Engineer: The binder covers a helix, the neighboring strands and a loop of a single-stranded DNA-binding protein from Gemmatimonadota.

The target sequence is MSRCLNKATLIGYLGADPEIRTISSGARVAQFSVGTTRRWEGRDGTPREKTQWHRVLVWDTLPATFGLVEKYLRKGDRVYVEGEIDYRSYETDPGDTRWTTEIKASEVLGAGNAAERDGERPRSTGRQPQAPAQEQVPALPL

The starting minibinder, 71 residues long, is DYSGLTEEDVKRMLTPEQFEIMKMYAEIYKRAMKRDPGLLKDIFESAVSFFKNNFGMSREEMERLFMRLAQ

How do they meet?

Analyst: Binder helices 2 and 3 lie across the target's helical L68 and Y72, its strand residues Y80, E107 and L109, and the loop around A111. Every structure and every gain, loss or tie here is a computed estimate, not a measurement.

Engineer: With the starting design as the reference, what does E17N in binder helix 2 do?

Analyst: Predicted affinity is lower. E17 forms a salt bridge with target K71, and both touches and hydrogen-bonds to target Y72. The variant has no reliable placement, but shorter, neutral asparagine presumably cannot replace that charged anchor.

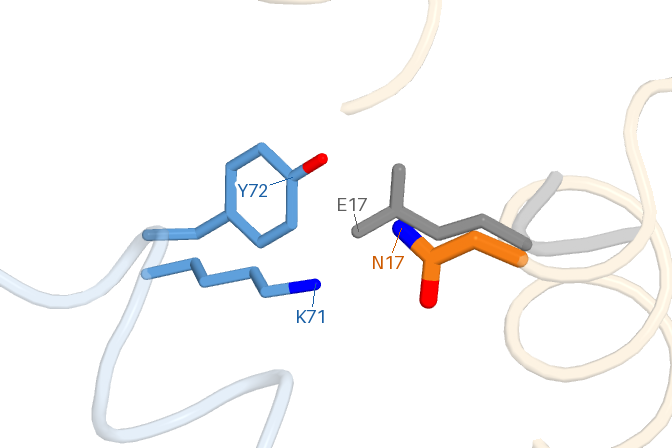
E17N overlaid on the reference pose, with the old side chain gray, the new one orange, and target K71 and Y72 blue. Dashes in these pictures mark polar contacts in a single prediction; the text goes by what most predictions agree on, which may be fewer bonds.

Engineer: And F50I, in helix 3?

Analyst: It is a poorer predicted binder. The F50 ring rests against target L68 and Y72. Isoleucine may lack the reach for that, though the model cannot settle on a binding position.

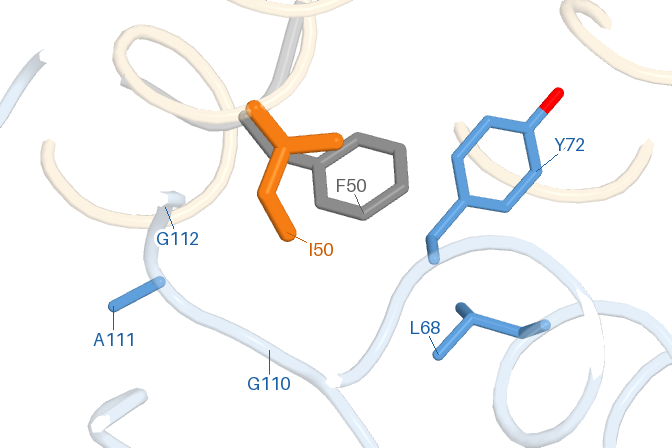
F50I overlaid on the reference pose, near target L68, Y72 and G110 to G112.

Engineer: What about I28V, in helix 2?

Analyst: Computed binding goes up, and this becomes the reference. Valine meets the same target residues as isoleucine, Y80, E107 and L109, so the contacts leave the gain unexplained. Perhaps the smaller hydrophobic side chain fits more comfortably.

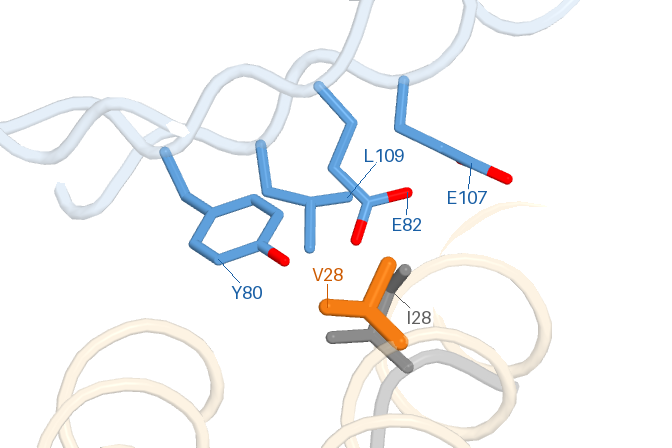
I28V beside target Y80, E82, E107 and L109.

Engineer: How does Y25F fare, in the same helix?

Analyst: The calculation disfavors it. Y25 leans on target L109 and hydrogen-bonds to the backbone of G110. Phenylalanine lacks the hydroxyl for that bond, a plausible cause, although the variant's pose is uncertain.

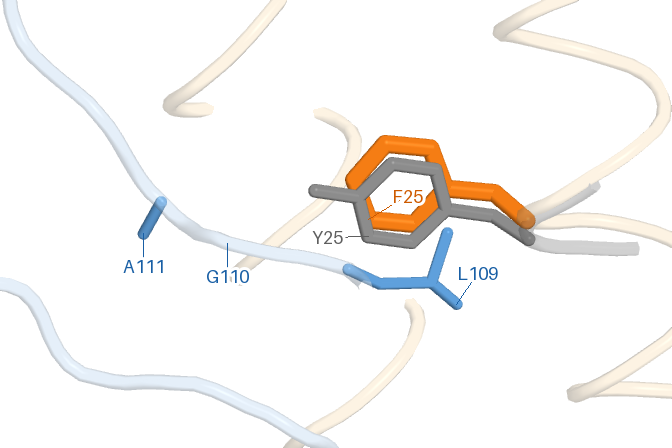
Y25F beside target L109, G110 and A111.

Engineer: What happens with E27R, also in helix 2?

Analyst: Predicted affinity is much higher. E27 has no lasting contact with the target, whereas arginine forms a salt bridge with target E107. Reversing the charge beside an acidic residue likely explains the gain. The reference now carries I28V+E27R.

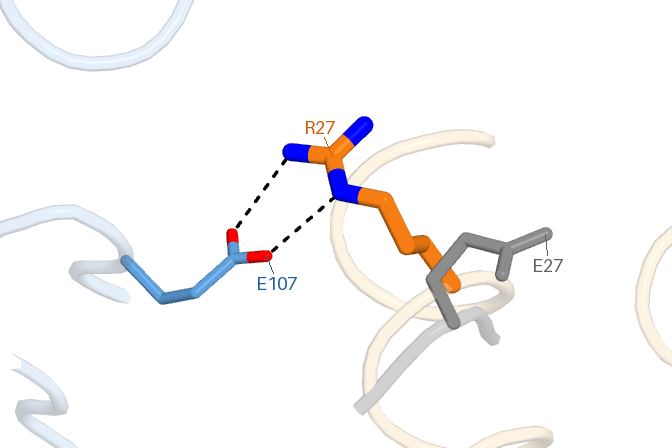
E27R beside target E107.

Engineer: And V48A, in helix 3?

Analyst: It is less likely to bind, by the model. Neither valine nor alanine makes steady contact with the target, so the interface offers no explanation. Valine might support the binder's own fold.

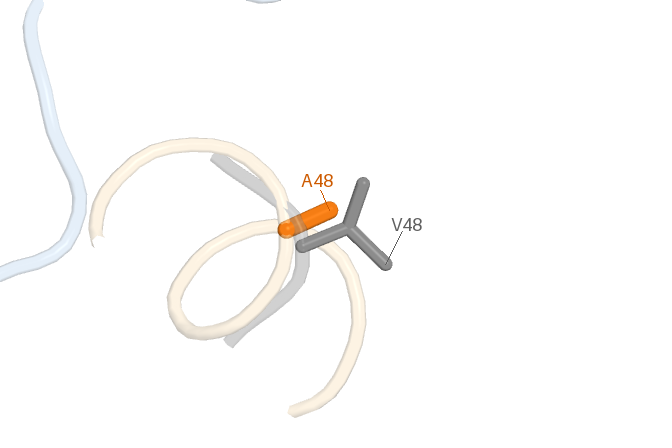
V48A, with no target residue close enough to draw.

Engineer: What does Y25F do in this reference?

Analyst: Computed binding goes down. This time there is a pose to read: phenylalanine keeps the contact with target L109 but loses the hydrogen bond to the G110 backbone. That suggests the hydroxyl adds something the ring alone cannot.

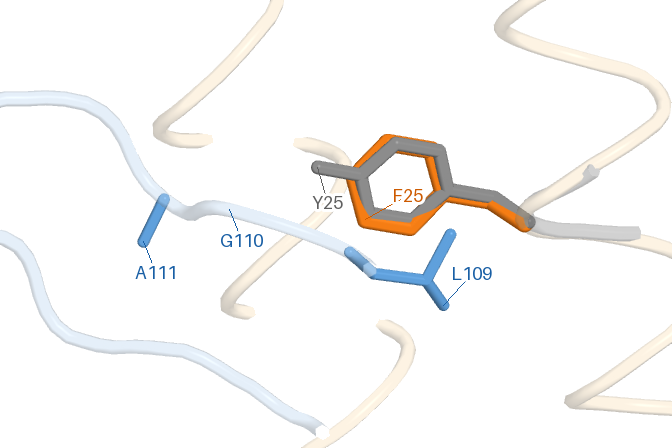
Y25F beside target L109, G110 and A111.

Engineer: How about R35Y, in helix 2?

Analyst: Predicted affinity is about the same, so R35 stays. Arginine sits near target K7, another positive charge. Tyrosine removes that pairing but finds no steady contact of its own, so any repulsion there seems to cost little.

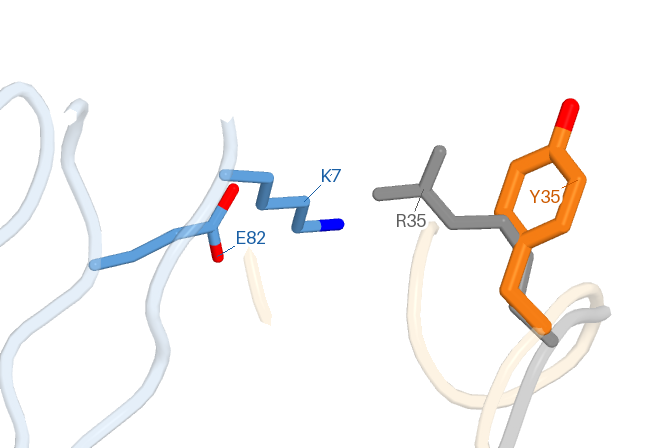
R35Y near target K7 and E82.

Engineer: What comes of V28T?

Analyst: It is a far poorer predicted binder. Threonine still touches target Y80 and L109 but no longer E107. Salt bridges from binder R31 to target E107 and from binder D42 to target R78 also disappear. Threonine is close to valine in shape, so the likely problem is a hydroxyl placed against greasy side chains.

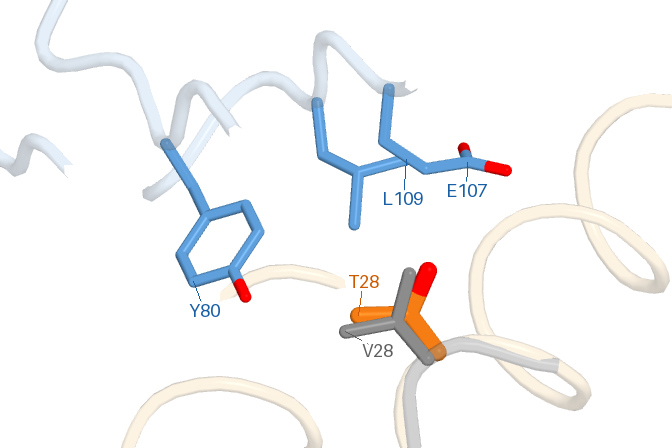
V28T beside target Y80, E107 and L109.

Engineer: And L39M, in helix 3?

Analyst: The model rates it less likely to bind. Leucine only grazes target I11 and Y80. Methionine sits more fully against Y80, and binder R31 gains packing with target E107. Those additions do not account for the decline, and L39 stays.

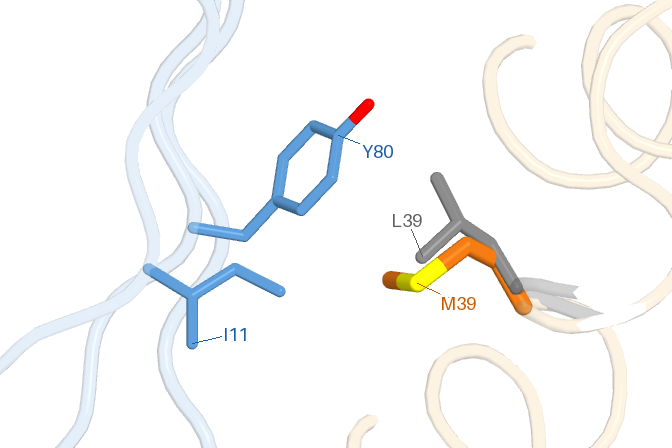
L39M beside target I11 and Y80.

Engineer: How does F50I behave in the present reference?

Analyst: The calculation strongly disfavors it. Here F50 spans target L68, Y72, G110 and A111, while isoleucine retains only G110 and A111. Binder Y25 picks up L68 as binder M24 lets it go. The ring appears necessary to bridge from the target's helix to its strand and loop.

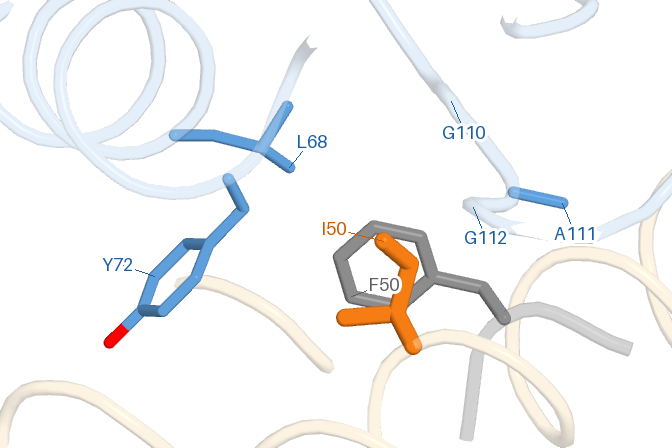
F50I among target L68, Y72 and G110 to G112.

Engineer: What about Y25R?

Analyst: Computed binding drops steeply, and no dependable pose emerges. Arginine can donate hydrogen bonds, but a flexible, charged chain is probably a poor substitute for a ring that lies on target L109 while holding a hydroxyl at the G110 backbone.

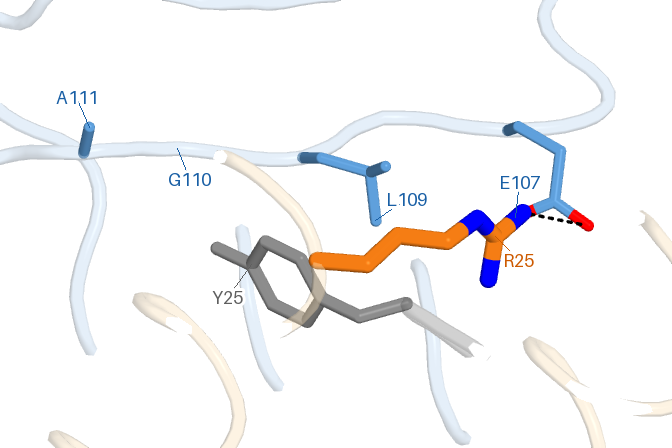
Y25R near target E107, L109, G110 and A111.

Engineer: And F50W?

Analyst: Predicted affinity is much lower. Tryptophan keeps target L68, Y72 and G110, adds L73 and gives up A111. Being aromatic is apparently not enough, and the larger ring may fit this space badly.

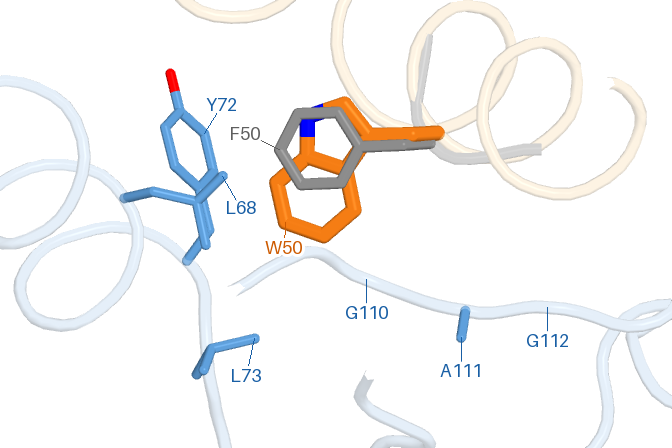
F50W among target L68, Y72, L73 and G110 to G112.

Engineer: What does I21E do, in helix 2?

Analyst: It is far less likely to bind, by the model. I21 lies against target L68. The variant cannot be placed with confidence, but pressing a carboxylate onto a leucine would be expected to cost water contacts with nothing in return.

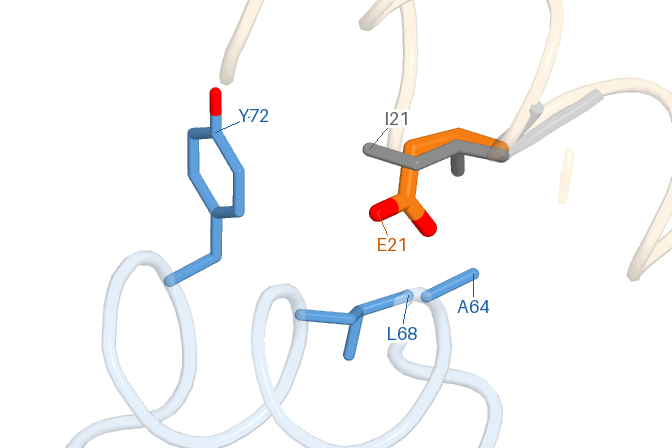
I21E overlaid on the reference pose, near target A64, L68 and Y72.

Engineer: How does V28A compare?

Analyst: It is a much poorer predicted binder. Alanine loses target E107 and just brushes Y80 and L109. New contacts from binder D42 to target I11 and binder I43 to target Y80 do not compensate. With isoleucine apparently a little large and alanine too small, valine seems to match the space.

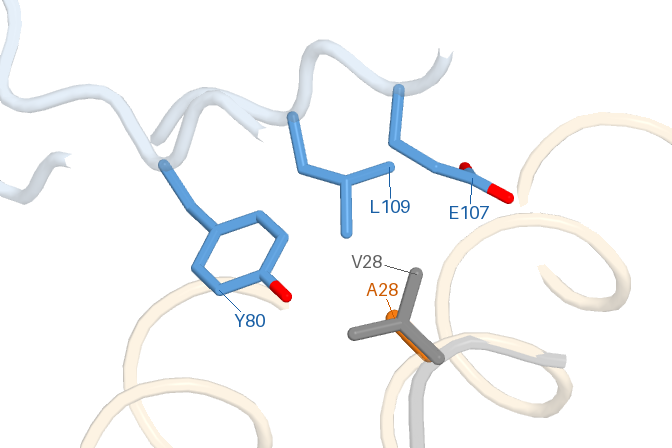
V28A beside target Y80, E107 and L109.

Engineer: And F50Y?

Analyst: Computed binding falls sharply, leaving no trustworthy pose. Tyrosine adds only a hydroxyl to the ring that meets target L68, Y72, G110 and A111. I infer that this spot lacks either the room or a partner for it.

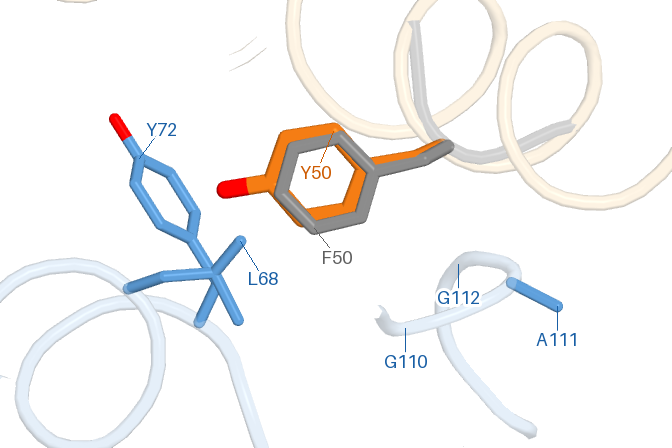
F50Y overlaid on the reference pose, near target L68, Y72 and G110 to G112.

Engineer: What happens with S46L, in helix 3?

Analyst: The calculation favors it, and it joins the reference. Serine touches only target A111, while leucine also reaches R78, Y80 and G110, probably filling space that serine leaves open. Elsewhere, binder Y25 gains target L68, D42 gains I11 and I43 gains Y80, while binder M24 loses L109.

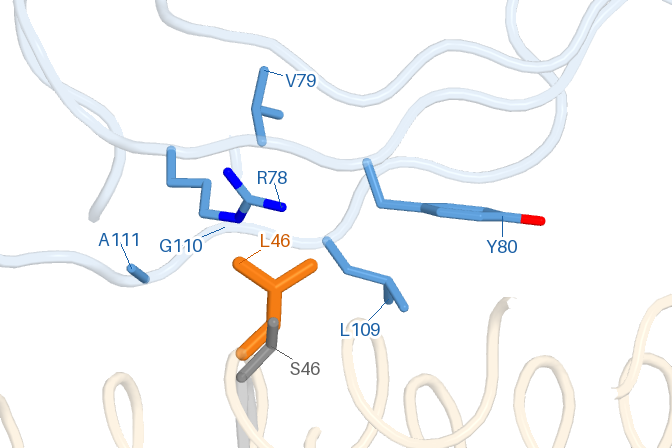
S46L beside target R78 to Y80 and L109 to A111.

Engineer: And L46E from there?

Analyst: Predicted affinity is far lower. Glutamate keeps target G110 and A111 and hydrogen-bonds to the Y80 backbone, but gives up leucine's packing with R78 and Y80. Binder D42 loses its R78 salt bridge and its I11 contact, and Y25 loses L68. Binder M24 regains L109 and S49 bonds to the A111 backbone, yet these seemingly cannot pay for a charge in a spot suited to a hydrophobic group.

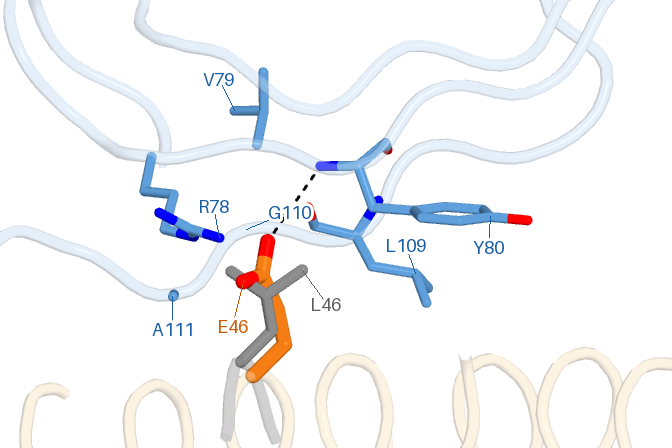
L46E beside target R78 to Y80 and L109 to A111.

Engineer: Which design comes out best overall?

Analyst: The one carrying E27R+I28V+S46L. It is a far better predicted binder than the start, and its modelled interface is confident.

Its sequence is DYSGLTEEDVKRMLTPEQFEIMKMYARVYKRAMKRDPGLLKDIFELAVSFFKNNFGMSREEMERLFMRLAQ

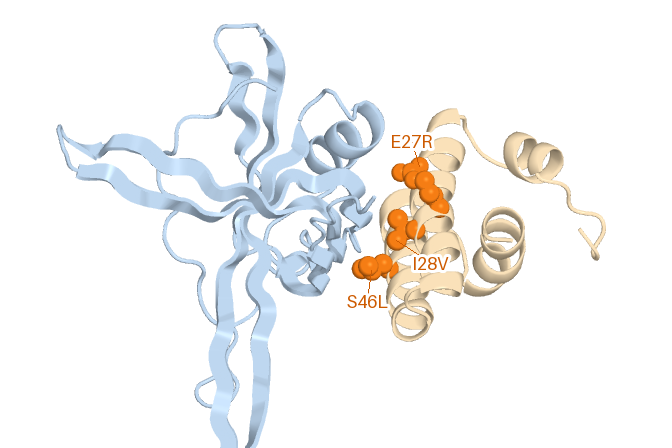
The final complex, with the target pale blue, the binder pale orange and the side chains changed from the start as orange spheres.

Engineer: So what does this target want from a binder?

Analyst: The predictions favor a closely fitted hydrophobic center: binder V28 against target Y80 and L109, L46 against R78, Y80, G110 and A111, and F50 across L68, Y72 and A111. They also favor Y25, with its ring on target L109 and its hydroxyl at the G110 backbone.

Around that center, they favor complementary charges, with binder E17 at target K71 and R27 at target E107. Binder R31 pairs with target E82 and E107, and D42 with R78, though neither position is edited directly. I21, L39 and V48 are each preferred to the replacement tried, despite having no firm target contact in the final model.

The predictions argue against an acidic residue at binder position 21 or 46, threonine or alanine at 28, phenylalanine or arginine at 25, and isoleucine, tryptophan or tyrosine at 50. At these sites, matching size and polarity appears to matter more than simply adding contacts.